# Nanobody swaps against an archaeal CBS domain protein

The target was a CBS domain-containing protein from Archaea, possibly a single domain of a larger chain. Its site spanned loops, strands and parts of helices, with a tryptophan, several acidic side chains and a pair of arginines.

Target sequence: MRMDMFFSLLKKVRIREAMKSGVITVGLESTVHEVLKSLTENHVSGLVVVDEFGETWGVISSIDVIAALKDKSVEEINGLTAEDIMTPQAIEIGPEKTLEDAARVMAEKGIHRLVIGHPHEGRRVPVGIITATDIIRELKKEMS

Starting nanobody (VHH): EVQLVESGGGLVQAGGSLRLSCVASGIDFEKRAMAWYRQPPGNERDWVATIRGSRAIYADSVKGRFTVSRDNAKNTLYLQMNSLEPEDTATYYCWDNYNQIWGQGTLVTVSS

Backbone model:
Amino acid sequence: MRMDMFFSLLKKVRIREAMKSGVITVGLESTVHEVLKSLTENHVSGLVVVDEFGETWGVISSIDVIAALKDKSVEEINGLTAEDIMTPQAIEIGPEKTLEDAARVMAEKGIHRLVIGHPHEGRRVPVGIITATDIIRELKKEMS
Amino acid sequence: EVQLVESGGGLVQAGGSLRLSCVASGIDFEKRAMAWYRQPPGNERDWVATIRGSRAIYADSVKGRFTVSRDNAKNTLYLQMNSLEPEDTATYYCWDNYNQIWGQGTLVTVSS
Repeated sequence: MRMDMFFSLLKKVRIREAMKSGVITVGLESTVHEVLKSLTENHVSGLVVVDEFGETWGVISSIDVIAALKDKSVEEINGLTAEDIMTPQAIEIGPEKTLEDAARVMAEKGIHRLVIGHPHEGRRVPVGIITATDIIRELKKEMS
Repeated sequence: EVQLVESGGGLVQAGGSLRLSCVASGIDFEKRAMAWYRQPPGNERDWVATIRGSRAIYADSVKGRFTVSRDNAKNTLYLQMNSLEPEDTATYYCWDNYNQIWGQGTLVTVSS
């Protein structure tokens, strides 16, 4: 499939139609233990890190946790927070944008997931997550 | 009309310091999450630092050398850059997270 044809198939689908609604969050000051508990108890591979006002500061994936901890002692790990191990998300995308928009950001930045932010009362708050897998699933639907 | 204008860039020797400014207009600046990014020549824009309220976070490459701050009375975001290195050479941009907009950028050149 040509790249321009691939993106044209995704122009018709809004992110809010394909994204997973809701996000599992942790605070910037959350401990690594709390991060692990949240990942495992909620059966998710990624969390959104928020401040006390609910605004997104970054994301933590299960793989990111493993990478951050692999060379550290228990004592060092006990001193870390979500802020220390998260990947800061630089650019958010809105739920009103298209899957083509999301796919372009993912491809250009070499990333596999985006936090979907929504403006609310002076802040951008997380409302969902979209992954490369979600886009591929929607492309399969559009090709049927 | 929302507008972001960066200034303070220039040529500086390695080990030197610069302070960049970003004046924001047309926004409710006081509670906005604001950020600095930079684009080295021939490269992608990289995140540098984010500030919201009094809390700031930094890219690992600039921690301890750069400080982001804000003056809400002047609607101005600052980036204090110390111990500059040649790899800090880039066009620096401010970012308004709420409106998802960039400034026009200011060039910083660090000579060895």

All structures and binding effects described here were computed, and none was measured. Residues were numbered sequentially along each chain, without an antibody scheme. Each mutant was built on and compared with the current lead, the best design up to that point.

## Q100Y

Q100Y, in CDR3, was predicted to improve binding. The glutamine had rested against target R124. Tyrosine kept that contact, reached target E92 and I93, and hydrogen-bonded to E92. The ring's broader coverage probably outweighed a lost contact between binder I57 and target E83. This mutant became the current lead.

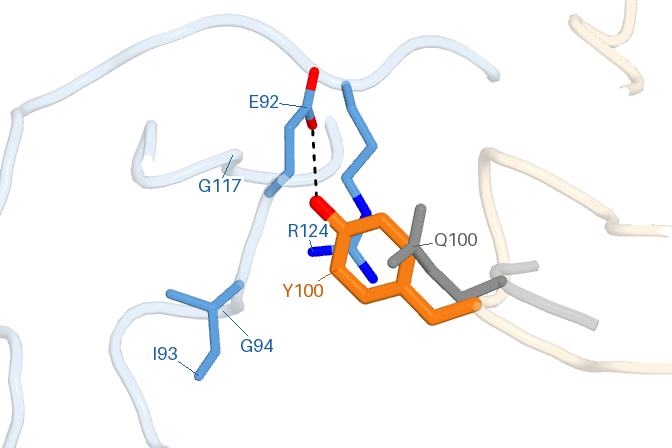
Q100Y near target E92, I93 and R124, with the old side chain gray, the new one orange and target residues blue. Only one of the repeated predictions is pictured each time, with dashes for its possible hydrogen bonds; the discussion ignores those that don't recur across predictions.

## R32L

The CDR1 swap R32L was predicted to weaken binding severely. The arginine had only grazed target G122, yet the mutant could not be placed reliably on the target. So light a contact did not explain so large a loss.

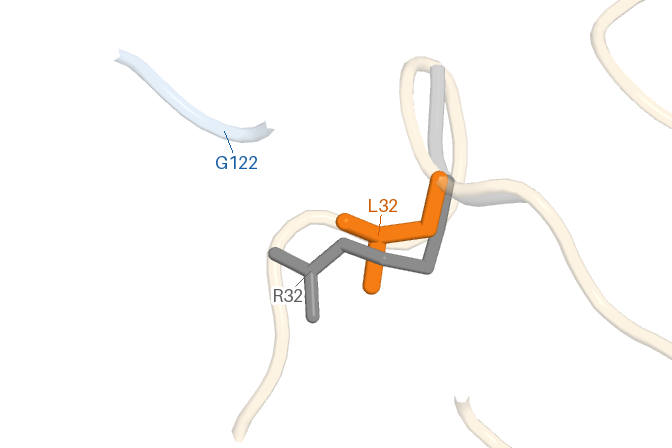
R32L near target G122, with the mutant laid onto the earlier design's pose.

## A33K and Y100Q

Combining A33K with the reversion Y100Q gave a better predicted binder. In CDR1, alanine had scarcely reached target E55. Lysine lay along target E55 and W57, hydrogen-bonded to the T56 backbone and formed a salt bridge with E92. The restored glutamine touched target R124 and bonded to the E92 backbone.

This mutant became the current lead. It differed from the start only by A33K, which isolated that swap as beneficial, probably because a long, positive side chain suited the acidic surroundings.

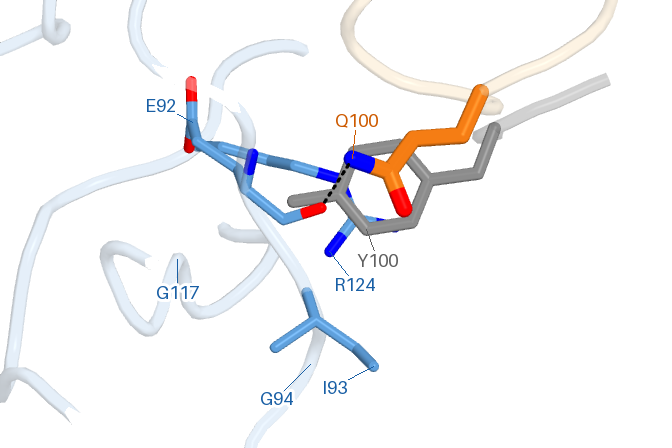
Y100Q beside target E92, I93 and R124.

## N97K and Y98L

Together, the CDR3 swaps N97K and Y98L were predicted to impair binding greatly. Binder N97 had hydrogen-bonded to target E55, E92 and, through its backbone, R124. Lysine instead engaged the target's T56 backbone and E92, both partners of binder K33, so the two lysines may have competed. Leucine lost the tyrosine's contact with target P119 and its backbone bond to R124, and binder Q100 lost its contacts too. Neither swap could be blamed alone.

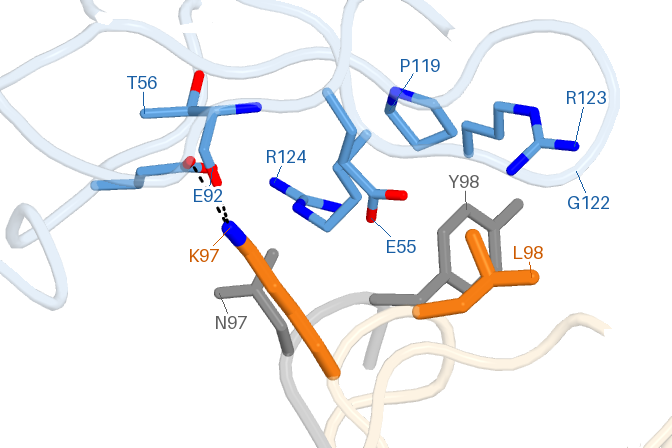
N97K and Y98L among target T56, E92, P119 and R124.

## A35I and Y98D

The mutant carrying A35I and Y98D was a far poorer predicted binder. Binder position 35 made no lasting target contact with either side chain. Binder Y98 had covered target P119, G122 and R123, whereas aspartate gave up that packing and put a negative charge near target E55. Lost packing and repulsion were plausible causes, although A35I might also have disturbed the nanobody itself.

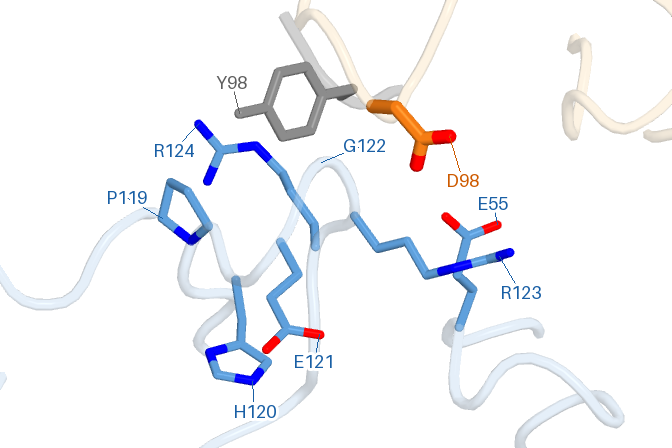
Y98D with target E55, P119, G122 and R123.

## K33M and N97T

Predicted binding weakened with K33M and N97T. Methionine still touched target W57 but lacked the amino group that had bonded to T56 and E92. Threonine kept the backbone bond to target R124 and met A90, while losing the asparagine's bonds to E55 and E92. Both swaps removed polar links to the same acidic patch, so either could have contributed.

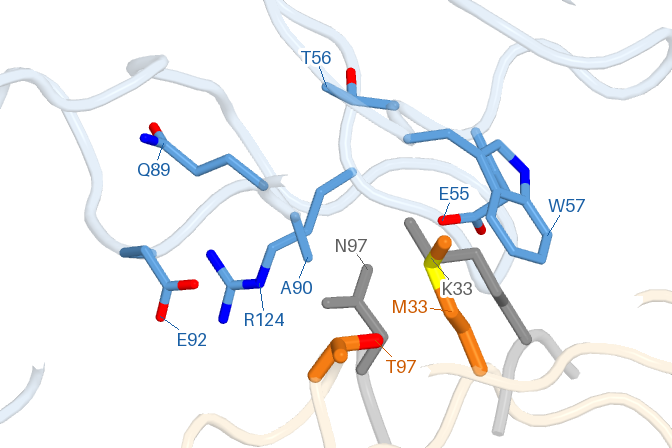
K33M and N97T near target E55, T56, W57 and E92.

## R32S and T50H

R32S with T50H was predicted to impair binding sharply. Serine lost the hydrogen bond that binder R32 made to the target G122 backbone in the current lead. In CDR2, histidine retained the threonine's contact with target W57 and added Q89 and A90. The ring may have crowded that spot, or the arginine may have mattered, as R32L had suggested.

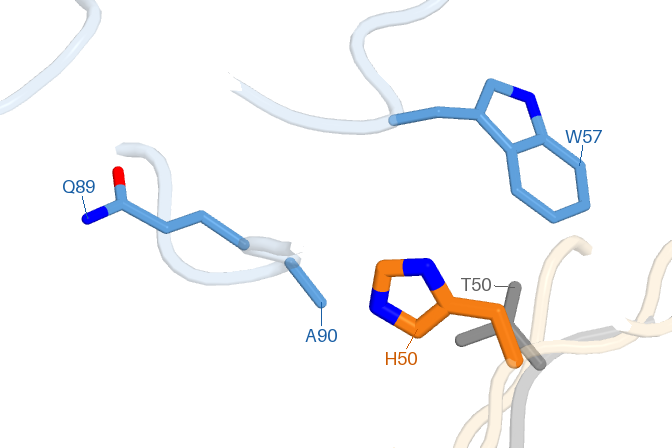
T50H beside target W57, Q89 and A90.

## Y98L and Q100F

Y98L and Q100F together were predicted to strengthen binding. Leucine preserved the tyrosine's contacts with target P119, G122 and R123 and its backbone bond to R124. Phenylalanine spread across target E92, I93 and R124, much as tyrosine had earlier, though binder N97 lost its bond to E92.

Aromatic packing at binder position 100 was a likely contributor, but the swaps were not separated. Leucine's fit here also cast suspicion on N97K in the earlier pairing. This mutant became the current lead, carrying A33K, Y98L and Q100F.

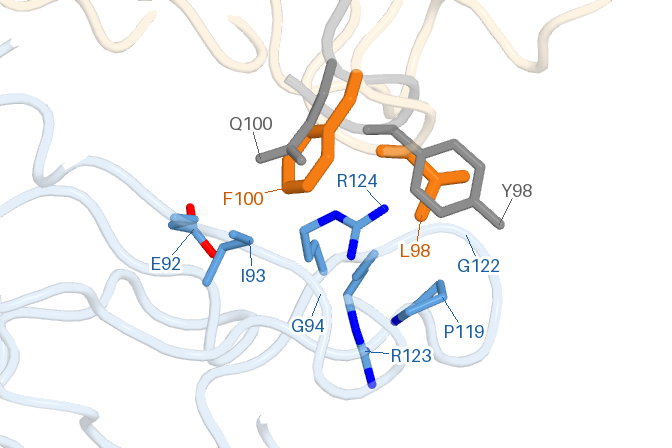
Y98L and Q100F with target E92, I93, P119, R123 and R124.

## N97F

N97F made a poorer predicted binder. Both residues bonded through their backbone to target R124, and the ring found no new partner. Binder K33 even regained a salt bridge with target E92, so the contacts left the decline unexplained.

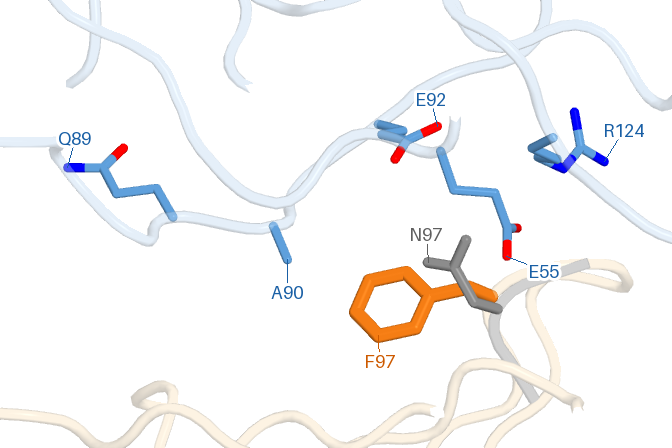
N97F among target E55, A90, E92 and R124.

## R32K and R52Y

The pair R32K and R52Y was predicted to weaken binding substantially. Lysine hydrogen-bonded to the backbone of target G122, which the arginine had only brushed in this lead. In CDR2, tyrosine kept R52's packing against target F53, E55 and W57 and bonded to R123, but could not replace the salt bridges to D51 and E55. Binder R55 also lost its bridge to target E52. Removing a positive charge from this acidic loop seemed the likeliest cause, though R32K was not tested alone.

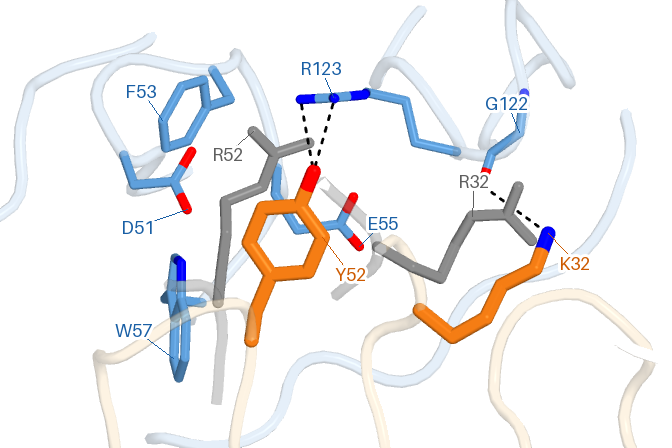
R52Y and R32K with target D51, F53, E55, W57, G122 and R123.

## I57V and L98Y

I57V, combined with the reversion L98Y, was predicted to impair binding. The shorter valine still met target W57 but no longer reached E83. Tyrosine made the same contacts as leucine, while the surrounding bonds shifted: binder K33 and N97 gained links to target E92, but binder R55 lost its bridge to target E52 and binder N97 its bond to target R124. Reduced CDR2 packing may have contributed, but the two swaps' effects could not be separated.

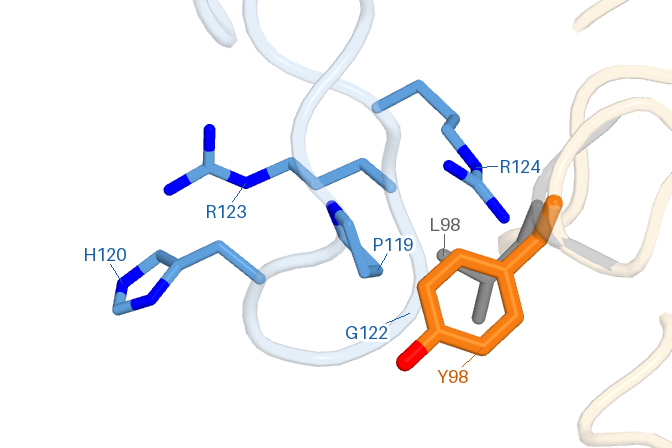
L98Y against target P119, G122, R123 and R124.

## L98I

With L98I, the nanobody became a poorer predicted binder. Isoleucine touched target G122, R123 and R124 and kept the backbone bond, but lost leucine's contact with P119. The bridge from binder R55 to target E52 also disappeared. Since the two side chains are isomers, shape probably mattered, with branching nearer the backbone shortening the reach toward target P119.

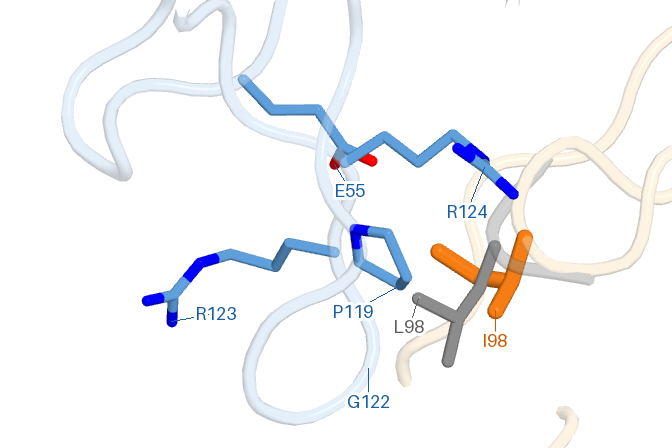
L98I beside target P119, G122, R123 and R124.

## T50V

T50V was predicted to weaken binding. Replacing the hydroxyl with a methyl kept the contact with target W57 and added A90 and I91, but removed a hydrogen bond to Q89. Binder Y37 and W47 lost their hold on target Q89 as well, and binder E44 came close to the like-charged target E108. New salt bridges elsewhere did not compensate, suggesting that the hydroxyl helped organize the contacts around target Q89.

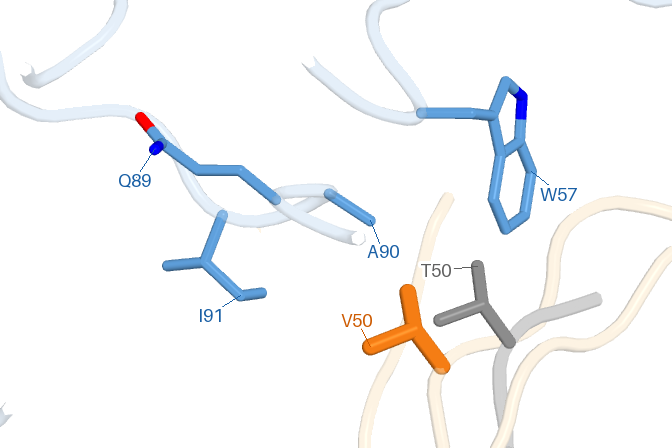
T50V with target W57, Q89, A90 and I91.

## T50E and I57N

Swapping in T50E and I57N produced a much poorer predicted binder. Binder T50 and I57 had both leaned on target W57, while also engaging target Q89 and E83, respectively. The mutant had no dependable bound arrangement, so its contacts were unknown. Charged and polar replacements may have been ill suited to covering the tryptophan.

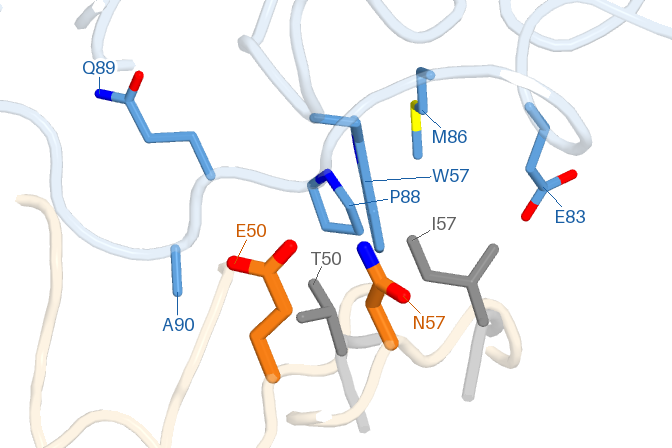
T50E and I57N near target W57, E83 and Q89.

## I57Y and W95L

I57Y plus W95L was predicted to impair binding heavily. Binder I57 had sat against target W57 and E83, while W95 in CDR3 had only skimmed target Q89. The mutant's placement was too uncertain to read contacts from. Tyrosine may have been too bulky, or binder W95 may have supported the shape of CDR3.

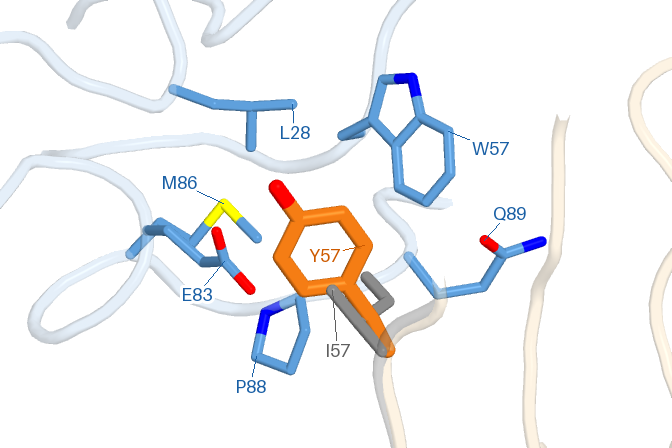
I57Y near target L28, W57 and E83, with the mutant laid onto the earlier design's pose.

## The final design and what the predictions favored

The best design carried A33K, Y98L and Q100F. It was a far better predicted binder than the start, and its interface was modelled with confidence.

Final sequence: EVQLVESGGGLVQAGGSLRLSCVASGIDFEKRKMAWYRQPPGNERDWVATIRGSRAIYADSVKGRFTVSRDNAKNTLYLQMNSLEPEDTATYYCWDNLNFIWGQGTLVTVSS

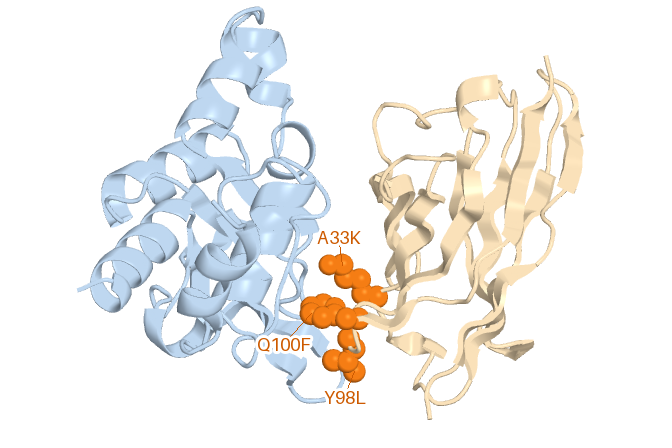
The whole final complex, with the target pale blue, the binder pale orange and side chains that differ from the start as orange spheres.

The predictions favored long, positive side chains facing the target's acidic patch. Binder K33 lay along target E55 and W57, binder R52 bridged to target D51 and E55, and binder R55 paired with target E29 and E52. Around target W57, they favored isoleucine at binder position 57 and threonine at 50, whose hydroxyl joined framework Y37 and W47 in holding target Q89.

In CDR3, the preferred combination was asparagine at 97, leucine at 98 reaching target P119, and an aromatic ring at 100 across target E92, I93 and R124.

Changes to avoid, some seen only in paired swaps, were removing the positive charge at binder position 33 or 52, adding acids at 50 or 98, enlarging 97, and replacing T50 or I57. Every mutant lacking binder R32 was also a far poorer predicted binder, so even a residue with little visible contact appeared worth keeping.